The target is an acetyltransferase domain protein from Mycobacterium, and the binder is a nanobody.

Target sequence: MAAGPNRLLPAPTAPQYPLDPYLGVLNGVPMSYWELYRADLDPLAQYYAARDHDAGVHLLLGPAECRGQRLAVDLLRAVCTWQLDADPRATRVVAEPDVDNTRSVRAFERAGFRRITDLDLPDKRAALMVRER

Starting nanobody: QVQLQESGGGLVQAGGSLRLSCAASGNISSDAIMGWYRQAPGKERELVAGITSNGRAYYADSVKGRFTISRDNAKNTVYLQMNSLKPEDTAVYYCAVRQGRSYYSRGSGIYWGQGTQVTVSS

The two are predicted to dock like this:
Amino acid sequence: MAAGPNRLLPAPTAPQYPLDPYLGVLNGVPMSYWELYRADLDPLAQYYAARDHDAGVHLLLGPAECRGQRLAVDLLRAVCTWQLDADPRATRVVAEPDVDNTRSVRAFERAGFRRITDLDLPDKRAALMVRER
Amino acid sequence: QVQLQESGGGLVQAGGSLRLSCAASGNISSDAIMGWYRQAPGKERELVAGITSNGRAYYADSVKGRFTISRDNAKNTVYLQMNSLKPEDTAVYYCAVRQGRSYYSRGSGIYWGQGTQVTVSS
């Protein structure tokens, strides 16, 4: 994915699970956790106006302070480009951070996502955030 | 815990039709995705079709136009109508229920049936 010390590496997980997990790593240290998926095939698709081939991303920031958040924004921009390049039918990437997780919401905004509405999901109230191609 | 029971597999000639059914029981979330996967000998298990609780369906390119997925939410049952069957459709077909939206979410997972054999003879 990205070259240099800030990298996205596959995380160990059960094969065949429909989410692709990754670790965001800086100089060998895990700083963030990522799941890449098809949002139109995910339970999320029942709560918003999903387009066929919508790409999806989940991001959990590690405890690694302010430095981790800046690096995560850089990775997020690269991840979104990668997801859209990998699927020519995808037109956008969606994310659904908890509305109360202001650090994640800001990270998505800095990476070019816009908050288009809030969703009442079974386990949280989420900001539906979208970045177009 | 989710339990899945498939039925409807069998032997059919090319060009024929079969209808698969799968009843799910246990702790099934209201937004779970139900679907069908298949695995031919020597190949990886692949998604055939999936359907959300509000009826949004997805199909693999290889079956689009020939297969139709539907579900009955009151019975927690998913159906796969398979028309214009080809020998290439021969596989074990697995019902699946997927729920949760992340590895770190409580109750997330994919649950599998035991599989039902579909054999399409030429």

The site includes a helix from target Pro43 to Tyr47, loops bearing Tyr17, Asp40, Leu41, Asp42, Asp52 and Asp123, and strand residues such as Leu19, Tyr33, Glu35 and His58. All structures and binding effects here are model predictions, not experimental findings.

Numbering runs sequentially along each chain, without an antibody scheme. Mutated residues belong to the nanobody, and their contact partners to the target. Each mutant is built on and compared with the working design, the best so far, which begins as the starting nanobody.

Problem: Ser30 in CDR1 grazes target Gln46. What does S30I do?

Solution: Expected binding is about the same. Ile30 finds no lasting partner, suggesting this edge position contributes little.

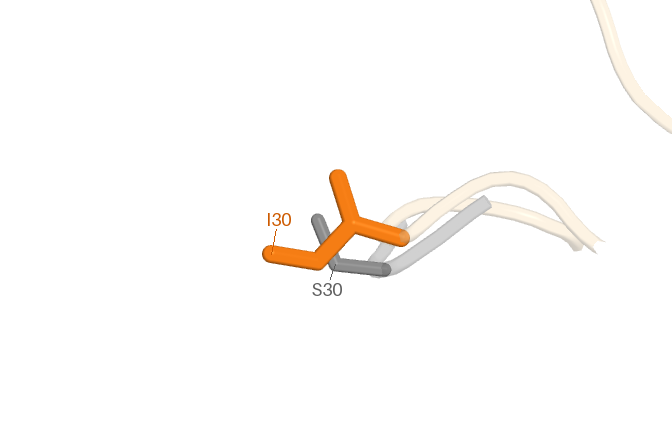
S30I, with no target residue close enough to draw; close-ups show old side chains gray, new ones orange and target residues blue. Here and below, any dashes link polar atoms that lie close in one sampled model; some don't hold up in repeat predictions, and the text doesn't count them.

Problem: Arg56 in CDR2 forms salt bridges with target Asp40 and Asp52. In CDR3, Arg98 pairs with Asp42, and Tyr104 lies against Tyr33, Glu35 and Leu60. How does R56E+R98Y+Y104W fare?

Solution: This mutant is expected to be a much weaker binder, with no reliable placement on the target. Removing two positive charges and adding a negative one probably suits this acidic surface poorly.

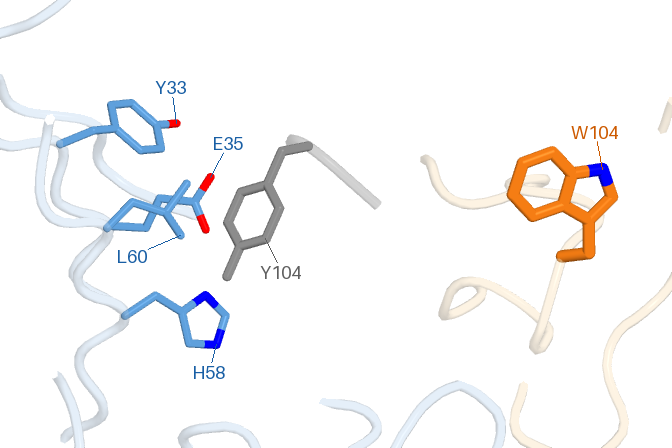
Y104W, overlaid on the earlier pose, with target Tyr33, Glu35 and Leu60.

Problem: Ser30 brushes target Gln46, while in CDR3 Ser102 hydrogen-bonds to Glu35 and Gly109 skims Tyr17. What follows from S30K+S102F+G109P?

Solution: A weaker binder is expected. None of the new residues makes firm contact, the Ser102 bond disappears, and binder Arg101 loses its backbone bond to target His58. Phenylalanine's bulk or proline's rigidity may disturb CDR3.

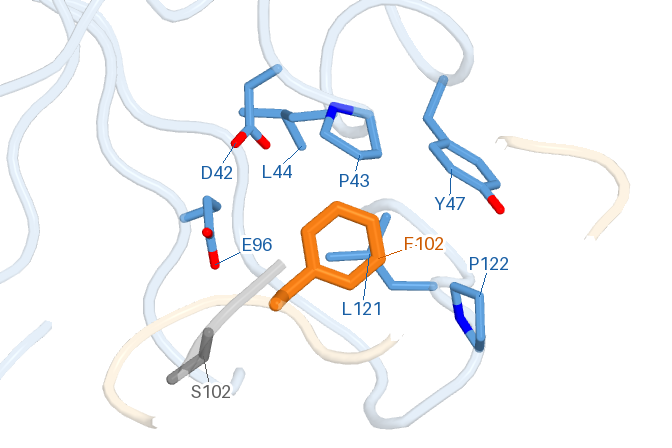
S102F, with the old binder overlaid on the new pose, near target Asp42, Pro43 and Leu44.

Problem: In CDR3, Ser105 has no regular partner, and Gly109 and Ile110 only graze target Tyr17. What about S105R+G109S+I110L?

Solution: Expected strength hardly changes. Leu110 rests on Tyr17, and Arg105 pairs with Asp123, but repulsion from nearby target Lys124 may offset the gain.

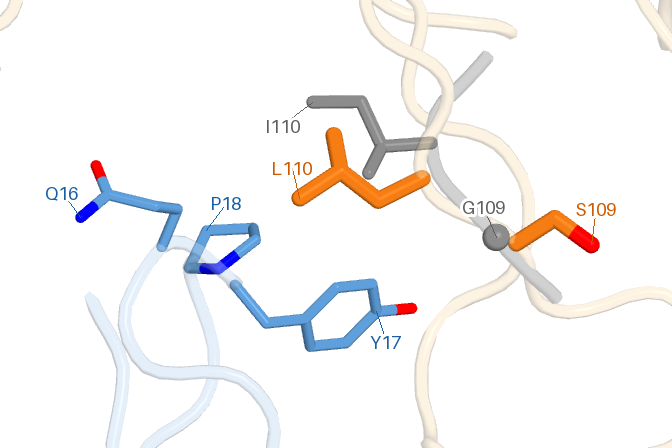
I110L and G109S with target Gln16, Tyr17 and Pro18.

Problem: Ser53 in CDR2 hydrogen-bonds to target Gln46 through side chain and backbone. Tyr103 in CDR3 bonds to Thr13, Ala14 and Glu35 and touches Tyr17, Leu19 and Pro21, while Ser105 is free. How does S53G+Y103V+S105G compare?

Solution: It is expected to be a stronger binder and becomes the working design. Gly53 and Val103 keep the backbone bonds to Gln46 and Glu35, Val103 still meets Tyr17 and Leu19, and binder Ser102 gains a backbone bond to Tyr17. Smaller residues may let the loops settle, though no single mutation can be credited.

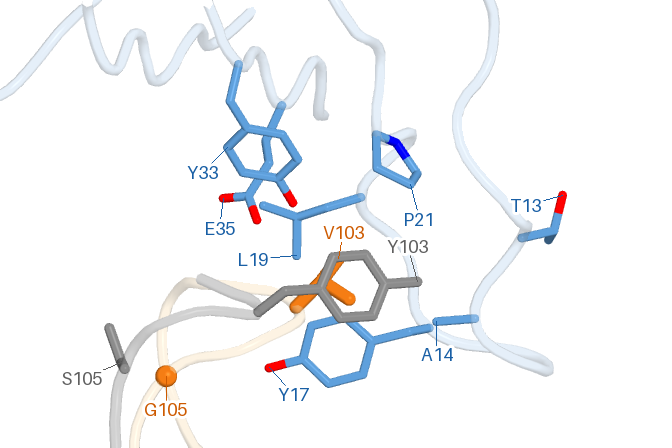
Y103V and S105G with target Tyr17, Leu19 and Glu35.

Problem: Arg56 pairs with target Asp40 and Asp52, and its CDR2 neighbor Tyr58 leans on Leu41. What happens with R56Y+Y58S?

Solution: Expect a far weaker binder, which the model cannot place with confidence. Tyrosine cannot form salt bridges, and serine probably covers Leu41 poorly.

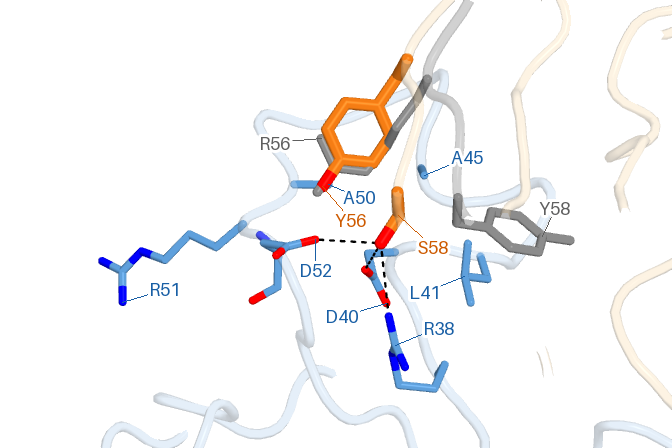
R56Y and Y58S with target Asp40, Leu41 and Asp52.

Problem: Arg56 also bonds to the backbone of target Asp40 and touches Ala50. What does R56F do alone?

Solution: Again a much weaker binder is expected, without a dependable pose. This isolates position 56, where a nonpolar ring apparently cannot replace a charged hydrogen-bond donor between two aspartates.

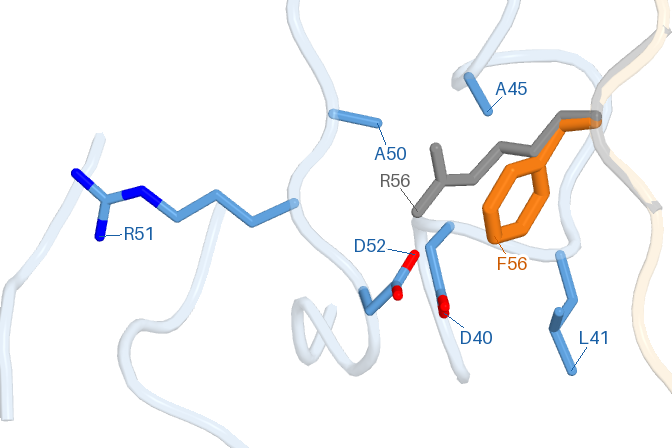
R56F, overlaid on the earlier pose, with target Asp40, Ala50 and Asp52.

Problem: Ile33 in CDR1 sits on target Asp42 and Pro43, and Val103 touches Tyr17, Leu19 and Glu35. Where does I33V+V103L lead?

Solution: The mutant is expected to be a stronger binder, and both mutations enter the working design. Val33 adds contact with Leu41, while Leu103 keeps Leu19 and the backbone bond to Glu35. Other contacts come and go, so improved nonpolar fit is only a tentative explanation.

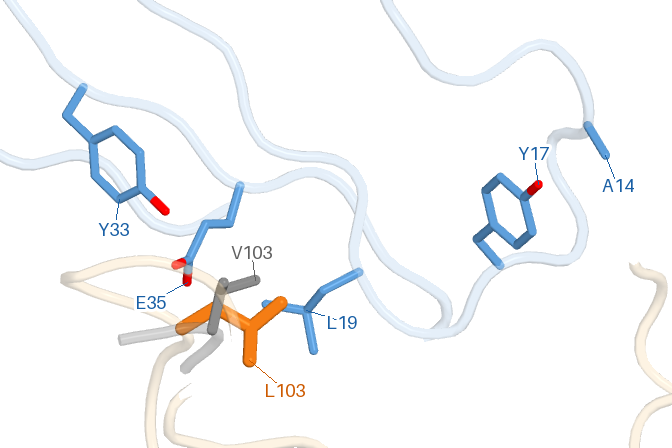
V103L with target Tyr17, Leu19 and Glu35.

Problem: Asn54 in CDR2 skims target Gln46, and Arg56 engages Asp40 and Asp52. How does N54Q+R56S do?

Solution: It is expected to be a far weaker binder, and no convincing complex emerges. Serine lacks arginine's reach and charge, the likely cause given R56F.

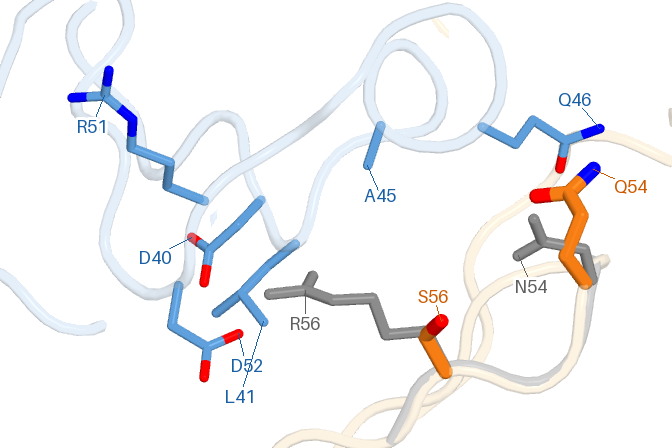
R56S and N54Q, overlaid on the earlier pose, with target Asp40, Gln46 and Asp52.

Problem: Asp31 in CDR1 hydrogen-bonds to target Tyr47, Gly53 grazes Gln46, and Leu103 contacts Leu19 and Glu35. What comes of D31F+G53S+L103K?

Solution: A much weaker binder is expected, and the pose moves. Phe31 touches Tyr47 without bonding, Ser53 adds little, and Lys103 leaves Leu19 and Glu35 for Asp123, close to target Lys124. Two anchors are probably lost together.

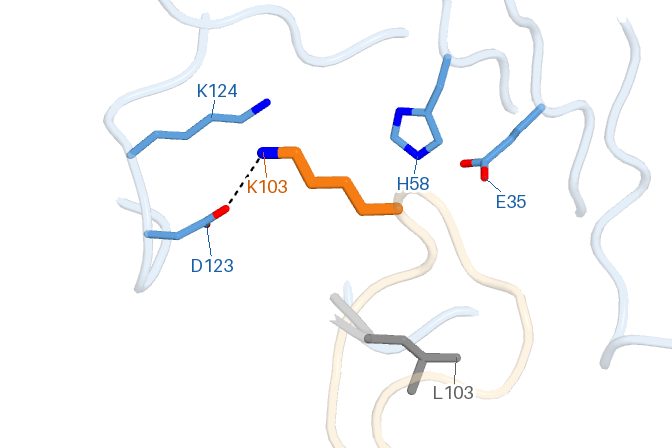
L103K, with the old binder overlaid on the new pose, near target Glu35, Asp123 and Lys124.

Problem: Tyr58 lies against target Arg38 and Leu41. What is the effect of Y58L?

Solution: Y58L is expected to be a stronger binder and joins the working design. Leu58 nestles against Asp40, Leu41 and Asp52, while binder Arg56 moves its hydrogen bond from the backbone of Asp40 to that of Ala50. A compact nonpolar side chain seems to fit better here.

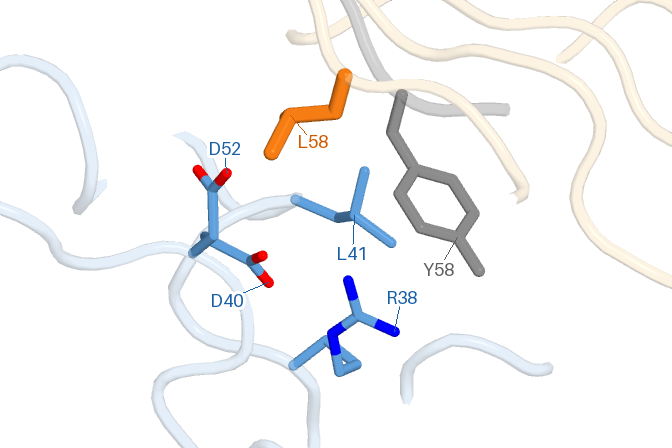
Y58L with target Arg38, Asp40, Leu41 and Asp52.

Problem: Tyr104 hydrogen-bonds to target Thr13 and rests on Tyr33. What does Y104W do by itself?

Solution: Expected binding stays level. Trp104 loses Thr13 but keeps Tyr33, suggesting that the hydrogen bond is dispensable.

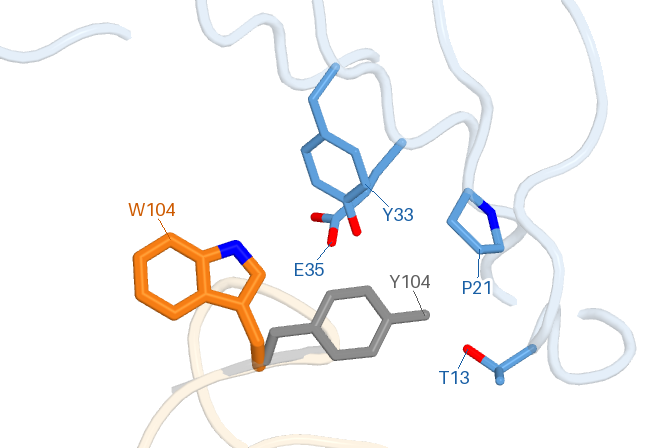
Y104W with target Thr13, Pro21 and Tyr33.

Problem: Gly53 makes a backbone bond to target Gln46, and Tyr104 meets Thr13 and Tyr33. How does G53K+Y104L fare?

Solution: This is expected to be a far weaker binder. Lys53 keeps the bond and Leu104 still touches Tyr33, though Thr13 is lost and binder Arg56 leaves Ala50 for Asp40. The contacts do not explain so large a drop.

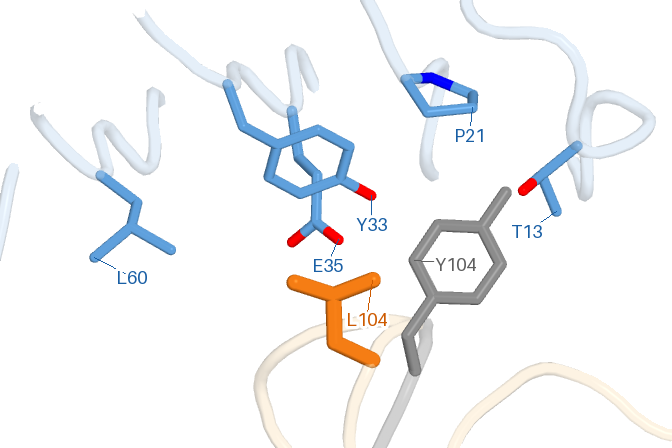
Y104L with target Thr13, Tyr33 and Leu60.

Problem: In CDR3, Gly100 lightly touches target Pro43, and Ser102 brushes Glu35. What about G100N+S102D?

Solution: The pair is expected to give a weaker binder. Neither gains a partner, and binder Arg101 loses its bonds to target His58 and Asp123. Repulsion between Asp102 and Glu35, or the loss of glycine's flexibility, may displace the loop.

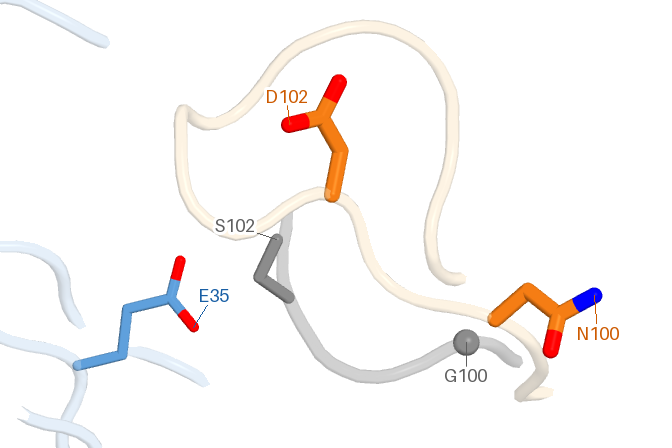
S102D and G100N with target Glu35.

Problem: Ile110 rests on target Gln16. What does I110V change?

Solution: The mutant is expected to be a comparable binder. Val110 touches Tyr17 and Pro18 instead, apparently an even trade.

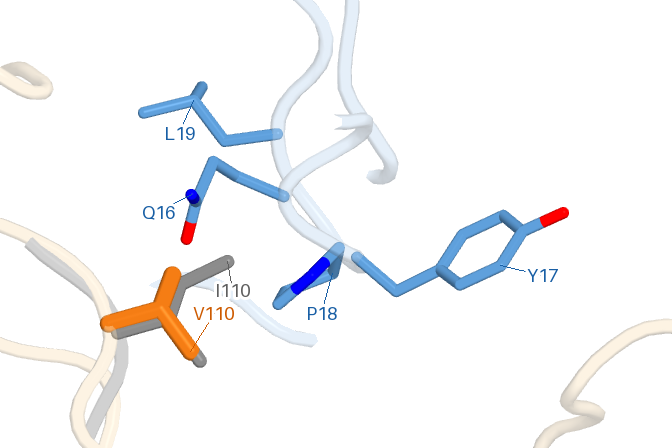
I110V with target Gln16, Tyr17 and Pro18.

Problem: Asp31 contacts target Pro43 and Gln46 and bonds to Tyr47, while Gln99 in CDR3 skims Pro43. What follows from D31Q+Q99F?

Solution: A far weaker binder is expected, with no trustworthy pose. Both residues grow, possibly crowding the helix or breaking the Tyr47 bond.

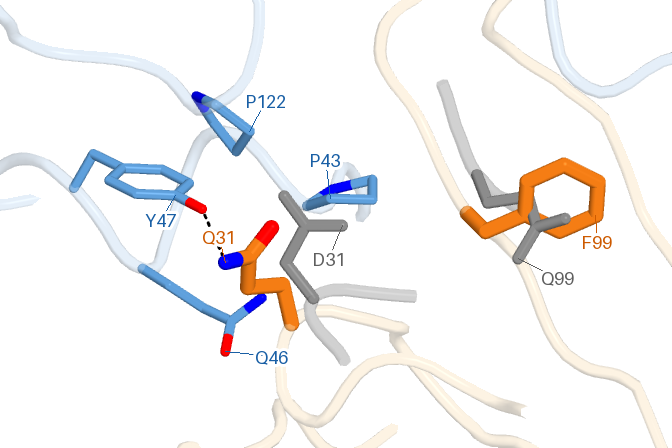
D31Q and Q99F with target Pro43, Gln46 and Tyr47.

Problem: Gly53 bonds to target Gln46, Arg98 pairs with Asp42, and Leu103 touches Gln16, Leu19 and Pro21. How does G53E+R98L+L103I compare?

Solution: It is expected to be a much weaker binder, and its placement is uncertain. Losing the Asp42 salt bridge while adding negative charge is a plausible cause, but the mutations cannot be separated.

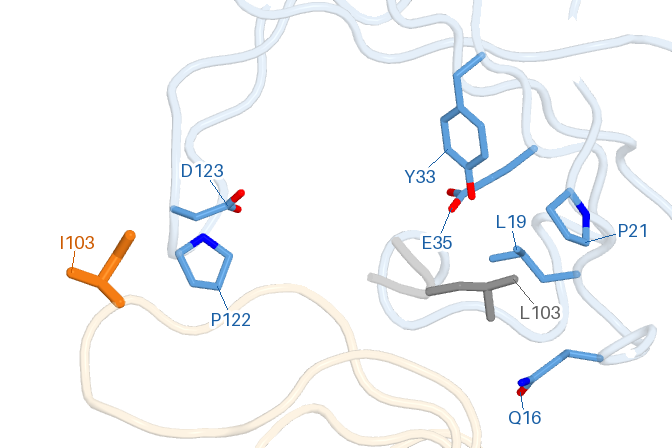
L103I, overlaid on the earlier pose, with target Gln16, Leu19 and Pro21.

Problem: Leu58 fits against target Asp40, Leu41 and Asp52. What happens with L58K?

Solution: Expect a weaker binder. Lys58 gains a salt bridge to Asp52, but binder Arg56 loses its packing against Ala50. The lysine may compete with Arg56, which already pairs with Asp52.

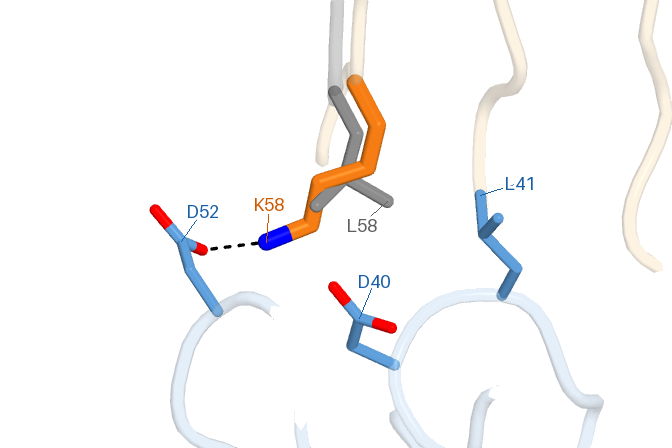
L58K with target Asp40, Leu41 and Asp52.

The best design overall carries I33V+S53G+Y58L+Y103L+S105G. It is expected to be a much stronger binder than the starting nanobody, with a confidently modelled interface.

Its sequence: QVQLQESGGGLVQAGGSLRLSCAASGNISSDAVMGWYRQAPGKERELVAGITGNGRALYADSVKGRFTISRDNAKNTVYLQMNSLKPEDTAVYYCAVRQGRSLYGRGSGIYWGQGTQVTVSS

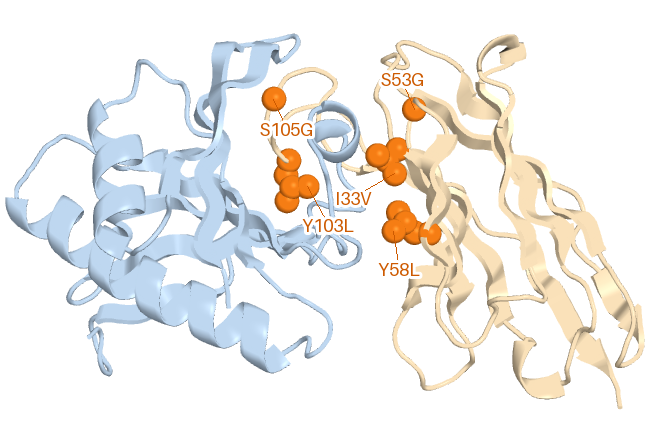
The final complex, with the target pale blue, the binder pale orange and side chains that differ from the start as orange spheres.

The predictions favor a binder that meets this target's aspartates with arginines. Binder Arg56, paired with Asp52, has the clearest support, since every mutant replacing it is expected to be far weaker. Arg98 pairs with Asp42 and was replaced only alongside other mutations, while Arg101 pairs with Asp123 and was never varied.

Around these charges, the predictions favor moderately sized nonpolar side chains: binder Val33 and Leu58 on target Leu41, and Leu103 on Leu19. They also favor keeping binder Asp31 against target Tyr47, Gly53 beside Gln46, and an aromatic ring at 104 against Tyr33, though that evidence rests largely on combined mutations. Binder positions 30 and 110 appear tolerant. The changes to avoid are removing the arginines, putting lysine at 58 and, less certainly, adding negative charge near the target's acidic residues or bulk at binder positions 99, 100 and 102.